The target was a putative restriction endonuclease domain-containing protein from Ktedonobacter sp.

Target sequence: MTLPDHSIIGNNIGRILGNLLQGRRCIVYNSDLYVELSDNYRVCPDATVSCDPRDRRSQDAIRYPCLVVEVLSPTTEARDRGKKSLHYRSCPTIQEYLLINADSPIIEVFRREKKGFWALYTLGRDDIIELPNLEIHFPVAEVYQNTSFEDE

Starting minibinder sequence: MIKEQILELIKEVWENATIISATDDSKENEWSYRVDYNGEIIDVKVILKEDEDGLKDLHLIYKDPKTGKTITYIKPLPLKLN

Predicted complex (target, then binder):
């Protein structure tokens, strides 16, 4: 059974990104659209951002995402942290991806660095999420608005 | 082999750092290092992770002395090229 907080978080992150990217070339997609990663691996992340005009003309999948967001649930967490994460790190266009916990107000930001590294930042309720590739930032607390964690 | 790749990763993260000490953890695929970077002592744990498909990466984990927060750097290791 999906927790109500999972649905609220997914809607919050889509709204936050949509508002911050308004007027830019970037489109925010929800979980209804496939993202095709390297090696023909397809996923449906909870949110995806692409700023590439080739994705606007695509008929079947996003192929050039720059940001991917997964809202973790107990039934999907191992796959999201395991095989999916490895594929996200291998996709050449993804510059950041987020794993958002639905059981606690903790967000993991994975950021591509130079020389093939990725940096992981583990953020709590009072932290600010920084996404420098998109030149946006927003509070962790805003992602958890209206959830059971809002006052925790 | 793997230790050489770990040392390369440490020096890529902290350019010109000096390894003060190294301790093999009793657990396989884990190592601990004490690193001197420009006079700052950093305790680093390195973990080799492998998924079910044989893809490997190194996780370099440390506490940022300026912020107190735990930071992890992840470097994929190319074992097979496809």
């Amino acid at each position: 059974m999906t927790l109500p907080d999972h649905s609220i978080i997914g809607n919050n992150i889509g709204r936050i990104l949509g508002n911050l990217l308004q007027g830019r070339r970037c489109i925010v997609y929800n979980s209804d659209l496939y993202v095709e990663l390297s090696d023909n691996y397809r996923v449906c992340p909870d949110a995806t951002v692409s700023c590439d005009p080739r994705d606007r003309r695509s008929q079947d999948a996003i192929r050039y995402p720059c940001l991917v967001v997964e809202v973790l649930s107990p039934t999907t967490e191992a796959r999201d942290r395991g095989k999916k994460s490895l594929h996200y790190r291998s996709c050449p266009t993804i510059q950041e991806y987020l794993l958002i916990n639905a059981d606690s107000p903790i967000i993991e930001v994975f950021r591509r660095e130079k020389k093939g590294f990725w940096a992981l930042y583990t953020l709590g309720r009072d932290d600010i999420i920084e996404l420098p590739n998109l030149e946006i930032h927003f509070p962790v607390a805003e992602v958890y608005q209206n959830t059971s964690f809002e006052d925790e | 082999m793997i230790k050489e790749q770990i040392l390369e990763l440490i020096k890529e993260v902290w350019e010109n750092a000096t390894i003060i000490s190294a301790t093999d953890d009793s657990k396989e695929n884990e190592w601990s290092y004490r690193v001197d970077y420009n006079g700052e002592i950093i305790d680093v744990k390195v973990i080799l992770k492998e998924d079910e498909d044989g893809l490997k990466d190194l996780h370099l984990i440390y506490k940022d002395p300026k912020t107190g927060k735990t930071i992890t750097y992840i470097k994929p290791l190319p074992l097979k090229l496809n």

All structures and binding outcomes below were computed predictions, not experimental measurements.

## Mutant 1

The replacement p.Tyr73Glu put a negative charge in place of an aromatic ring on the binder's fifth strand. The starting design could not be placed reliably on the target, so Tyr73 had no assignable partners. The mutant underperformed in silico. Its position was also uncertain, leaving no contacts to explain the decline.

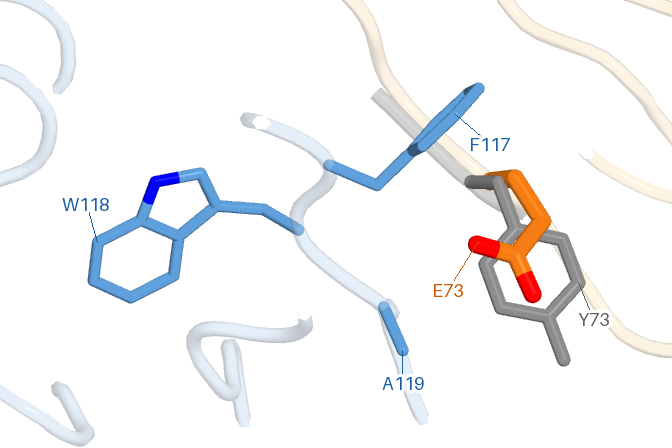
Close-up of p.Tyr73Glu, with the old side chain in gray, the new one in orange, and target Phe117, Trp118 and Ala119 in blue. Only one of the repeated predictions is pictured each time, with dashes for its possible hydrogen bonds; the text counts only contacts that most of the models share.

## Mutant 2

This mutant combined p.Val13Thr in the binder's first helix, p.Thr23Ile in its first strand and p.Pro76Ser in a loop. None of the old residues had known target contacts. The prediction put it about level with the parent sequence. It still lacked a dependable binding mode, and the replacements were dropped.

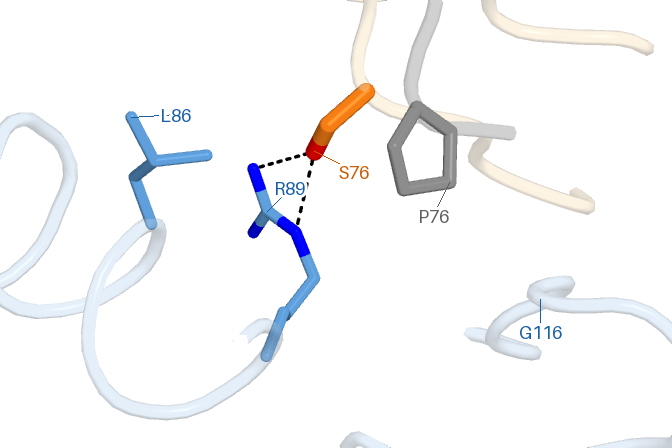
Close-up of p.Pro76Ser with target Leu86, Arg89 and Gly116.

## Mutant 3

On the fifth strand, p.Thr72Tyr exchanged a small side chain, with no established partner, for a large ring. This mutant came out behind in the prediction. Its placement remained unresolved, so no structural cause could be given.

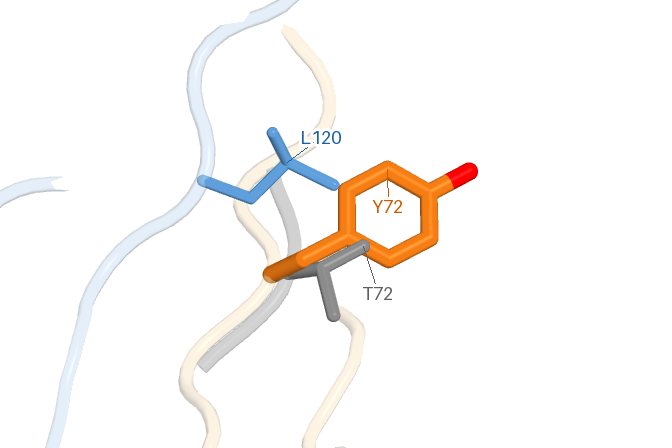
Close-up of p.Thr72Tyr with target Leu120.

## Mutant 4

The replacement p.Leu9Phe made a first-helix position aromatic; what Leu9 touched was unknown. In silico, the mutant outperformed the starting design by a wide margin. The complex now had a defined arrangement, with binder Phe9 against Phe117 on a target strand. Ring-to-ring packing probably helped anchor the helix there. This became the parent sequence.

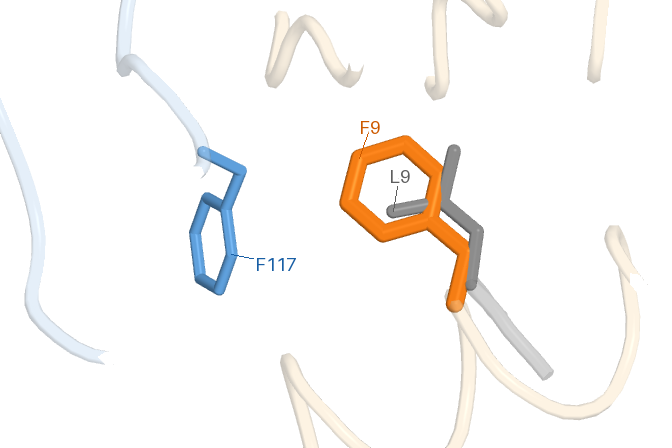
Close-up of p.Leu9Phe with target Phe117.

## Mutant 5

Here p.Asp53His was paired with p.Ile71Ala. In a binder loop, Asp53 had formed a salt bridge with target Lys83, while Ile71, on the fifth strand, had grazed target Leu120 and Tyr121. The pair underperformed the parent sequence in silico. His53 rested against Lys83 without the charge pairing, and Ala71 had no persistent target contact. Either loss could have been responsible.

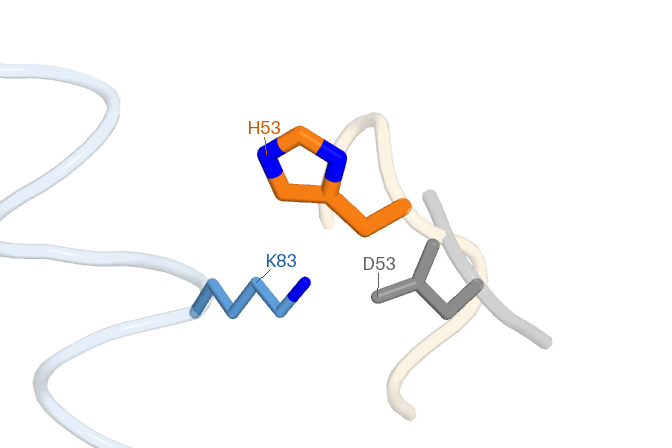
Close-up of p.Asp53His with target Lys83.

## Mutant 6

The replacements were p.Glu12Asp, p.Asp57Arg and p.Lys75Arg. Binder Glu12, in the first helix, had lain against target Lys115; Asp57, on the fourth strand, had formed a salt bridge with target Arg89; and loop residue Lys75 had brushed target Phe117. Together they came out ahead in the prediction and were carried forward.

Asp12 stayed against Lys115. Arg75 hydrogen-bonded to the Lys115 backbone and leaned on Phe117, whereas Arg57 sat near the similarly charged Arg89. Binder Glu52 and Asp53 picked up contacts with Gly82 and Leu86 on a target helix, and binder Ile74 left target Phe110. The added contacts may have outweighed any repulsion, but no single replacement could be credited.

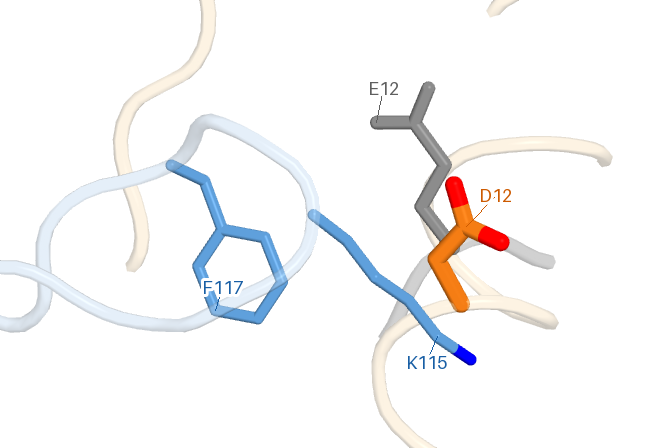
Close-up of p.Glu12Asp with target Lys115 and Phe117.

## Mutant 7

With p.Asp53Arg, the charge was reversed at a loop residue that now sat against target Leu86. The result was essentially a tie in silico, and the parent sequence stayed. Arg53 only skimmed Leu86, binder Glu52 lost target Gly82, and binder Ile74 regained target Phe110. A negative charge at position 53 appeared dispensable in this background.

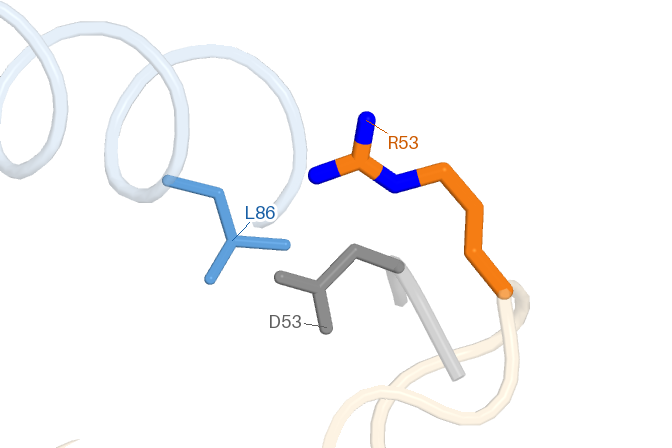
Close-up of p.Asp53Arg with target Leu86.

## Mutant 8

The replacement p.Thr72Met altered a binder residue that met target Leu120 through both side-chain packing and a hydrogen bond between backbones. The mutant outperformed the parent sequence in silico and took its place. Met72 made the same kinds of contact, so the reason was not obvious. A nonpolar, nonaromatic side chain may have suited the neighboring leucine better than threonine's hydroxyl did.

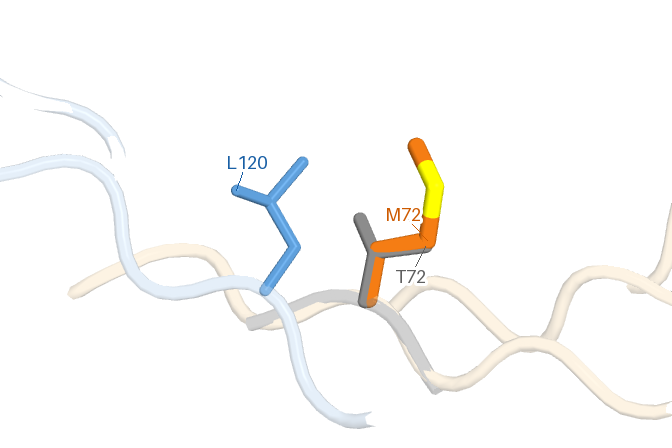
Close-up of p.Thr72Met with target Leu120.

## Mutant 9

At the same position, p.Met72Ile substituted a branched side chain for the flexible methionine lying on target Leu120. The prediction hardly separated the two, and Met72 was retained. Ile72 preserved the packing and backbone hydrogen bond, while binder Asp12 gained a salt bridge with target Lys115. Either nonpolar side chain seemed to serve.

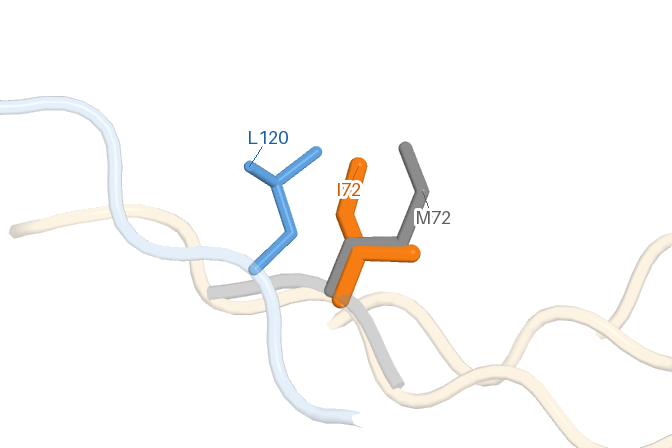
Close-up of p.Met72Ile with target Leu120.

## Mutant 10

The reversion p.Arg57Asp changed the binder arginine that stood close to the positive charge of target Arg89. It came out far behind in the prediction. Asp57 restored the salt bridge and binder Ile74 reached target Phe110, but binder Asp53 and Ile71 lost their contacts with target Leu86 and Tyr121, respectively. The charge pair may have favored a binder position that fitted less well elsewhere.

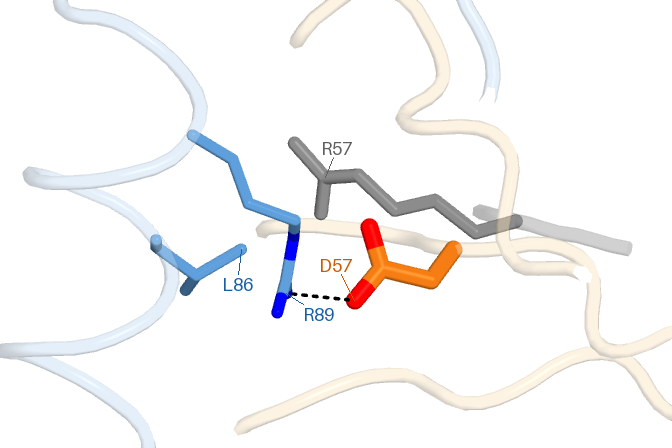
Close-up of p.Arg57Asp with target Leu86 and Arg89.

## Mutant 11

On the binder's fourth strand, p.Leu55Asn made a hydrophobic residue polar. Leu55 had had no lasting contact with the target. In silico, this mutant underperformed severely. Asn55 lightly touched target Leu86, but binder Asp51 and Asp53 both came away from it, while binder Ile74 gained target Phe110. Leu55 may have supported the local structure that presented the two aspartates.

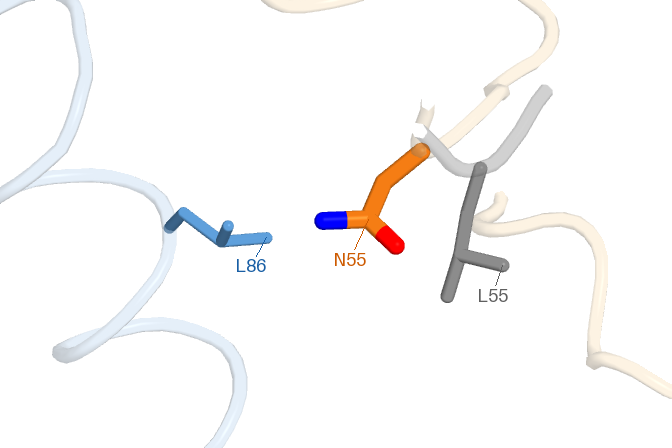
Close-up of p.Leu55Asn with target Leu86.

## Mutant 12

This mutant carried p.Glu52Met, p.Arg57Met, p.Tyr73His and p.Ile74Leu. Binder Glu52 had contacted target Gly82 and hydrogen-bonded to the backbone of target Lys83, and Arg57 had been near target Arg89. On the fifth strand, Tyr73 had covered target Phe117 and Ala119, and Ile74 had shared a backbone hydrogen bond with target Trp118. The combination came out a long way behind in the prediction.

Met52 shifted to target Arg79, and Met57 scarcely reached Arg89. His73 and Leu74 kept their predecessors' partners, with Leu74 adding target Phe110. Binder Asp12 gained a salt bridge with target Lys115, but binder Asp51 lost target Leu86. A poorer fit along the target helix was a plausible cause, though the replacements could not be separated.

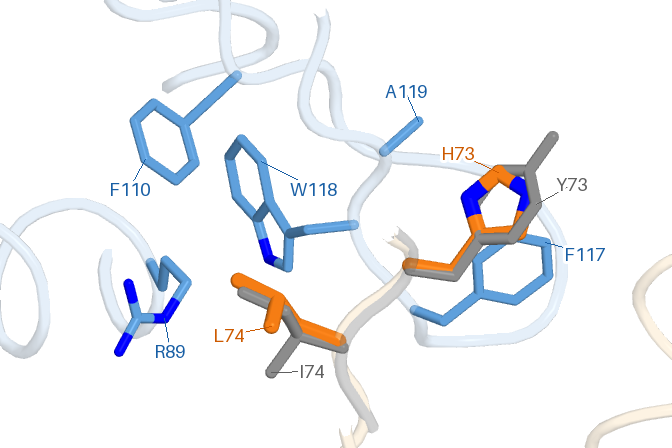
Close-up of p.Tyr73His and p.Ile74Leu with target Arg89, Phe110, Phe117, Trp118 and Ala119.

## Mutant 13

Next, p.Lys56Arg accompanied p.Met72Ile. Binder Lys56, on the fourth strand, had no regular target partner, while Met72 packed against target Leu120 and bonded to its backbone. This mutant outperformed the parent sequence in silico, and both replacements were kept. Ile72 maintained those interactions, and Arg56 likewise made no consistent target contact. Since p.Met72Ile alone had been neutral, the gain pointed to Arg56, by itself or with Ile72, but the contacts did not explain it.

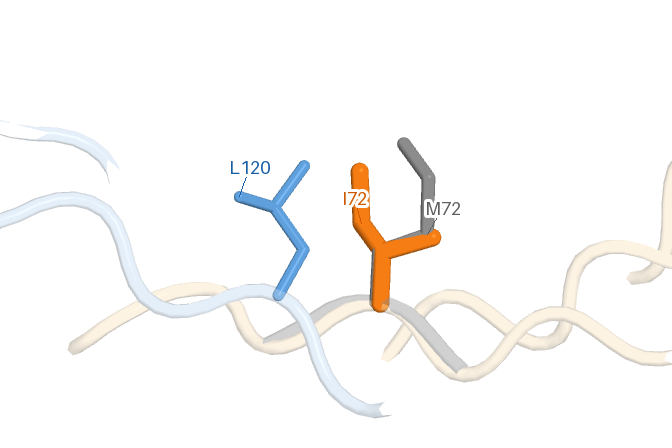
Close-up of p.Met72Ile with target Leu120.

## Mutant 14

The replacements were p.Asp12Trp and p.Ile74Leu. Binder Asp12 had lain against target Lys115 and formed a salt bridge with it; Ile74 had been backbone-bonded to target Trp118. The mutant underperformed drastically in silico. It could no longer be positioned with confidence. A bulky tryptophan in place of the lysine's acidic partner was a likely problem, but Leu74, also present in mutant 12, could not be excluded.

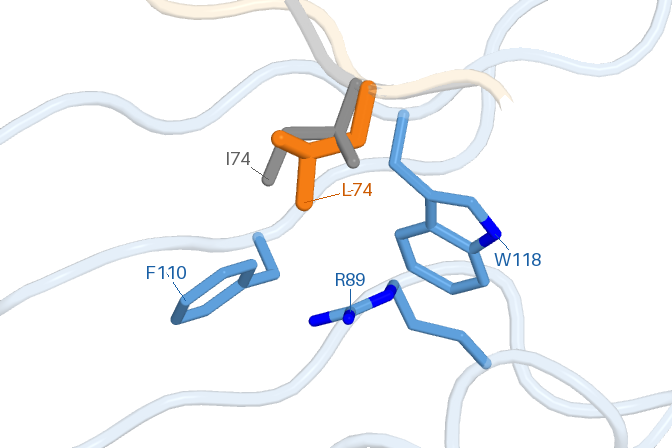
Close-up of p.Ile74Leu, with the mutant laid onto the parent sequence's pose, showing target Arg89, Phe110 and Trp118.

## Mutant 15

Binder loops received p.Glu52Val, p.Arg75Ala, p.Pro76Gly and p.Leu77Val. Glu52 had touched target Gly82 and hydrogen-bonded to the backbone of target Lys83. Arg75 had bonded to the backbone of target Lys115 and lain over target Gly116 and Phe117. Pro76 had just reached Gly116, and Leu77 had no stable target contact. The prediction placed this mutant ahead, making it the parent sequence.

Val52 nestled against Gly82 and Lys83. Ala75 grazed Phe117, Gly76 grazed Gly116 and Phe117, and Val77 stayed clear. Binder Asp12 and Ile74 added contacts with target Phe117 and Phe110, respectively, and binder Arg57 was no longer close to target Arg89. Smaller loop residues may have let the binder settle with less repulsion, although their individual contributions were unknown.

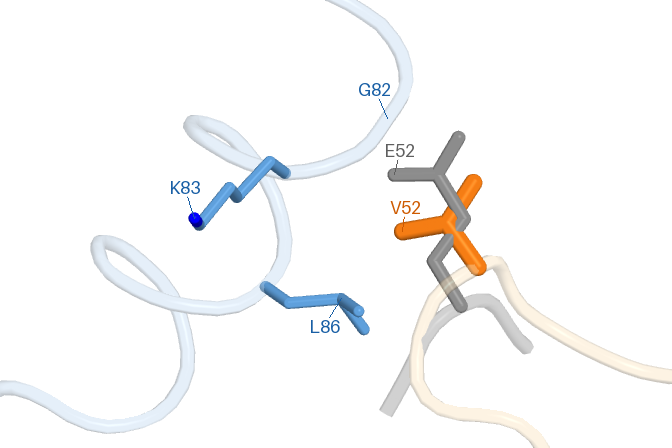
Close-up of p.Glu52Val with target Gly82, Lys83 and Leu86.

## Mutant 16

Here p.Val13Asn was combined with p.Ile72Leu. Binder Val13 had rested on target Phe117, and Ile72 had held target Leu120 through packing and a backbone hydrogen bond. In the prediction, the mutant fell far behind, and no trustworthy arrangement remained. Polar asparagine beside the phenylalanine ring seemed the likelier cause, as position 72 had accepted both methionine and isoleucine, but neither replacement was tested alone.

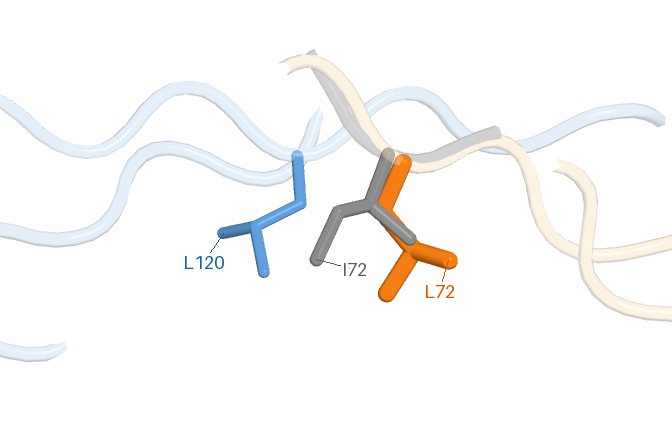
Close-up of p.Ile72Leu with target Leu120.

## Final design and the target's preferences

Mutant 15 was the best overall, far outperforming the starting design in silico with a confidently predicted interface.

Final sequence: MIKEQILEFIKDVWENATIISATDDSKENEWSYRVDYNGEIIDVKVILKEDVDGLRRLHLIYKDPKTGKTIIYIAGVPLKLN

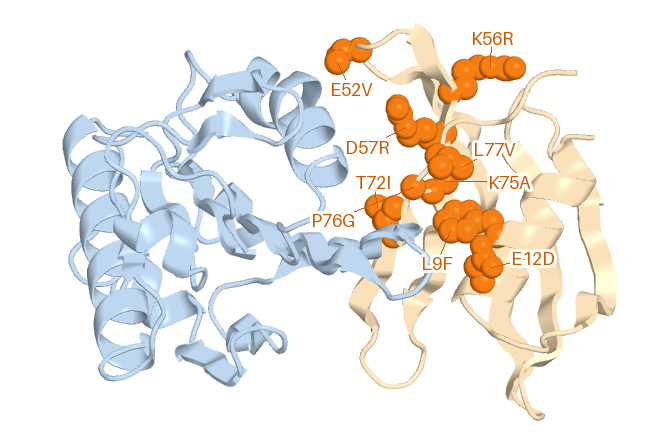
The whole final complex, with the target in pale blue, the binder in pale orange and side chains that differ from the start as orange spheres.

The predictions favored hydrophobic cover for target Phe117, supplied by binder Phe9, Val13 and Tyr73, the last also contacting target Ala119. An aromatic ring at position 9 had the clearest support. Beside it, the small acidic Asp12 paired with target Lys115.

They also favored strand pairing, with the backbones of binder positions 72 and 74 bonded to target Leu120 and Trp118. Methionine or isoleucine suited position 72. Binder Ile71 and Ile74 offered nonpolar surfaces to target Tyr121 and Phe110, and binder Lys69 formed a salt bridge with target Asp127, though that position was never varied.

Along the target helix, the favored design set compact Val52 against Gly82 and Lys83, and Asp51 and Asp53 against Leu86. Binder Leu55 and arginines at 56 and 57 were preferred despite being outside the final contacts.

The predictions argued against asparagine at binder position 55 and against aspartate at 57, even with its salt bridge to target Arg89. Glutamate at 73 and tyrosine at 72 were disfavored in the starting design. Bulk at 12, polarity at 13 and leucine at 74 were suspect, but were tested only in combinations.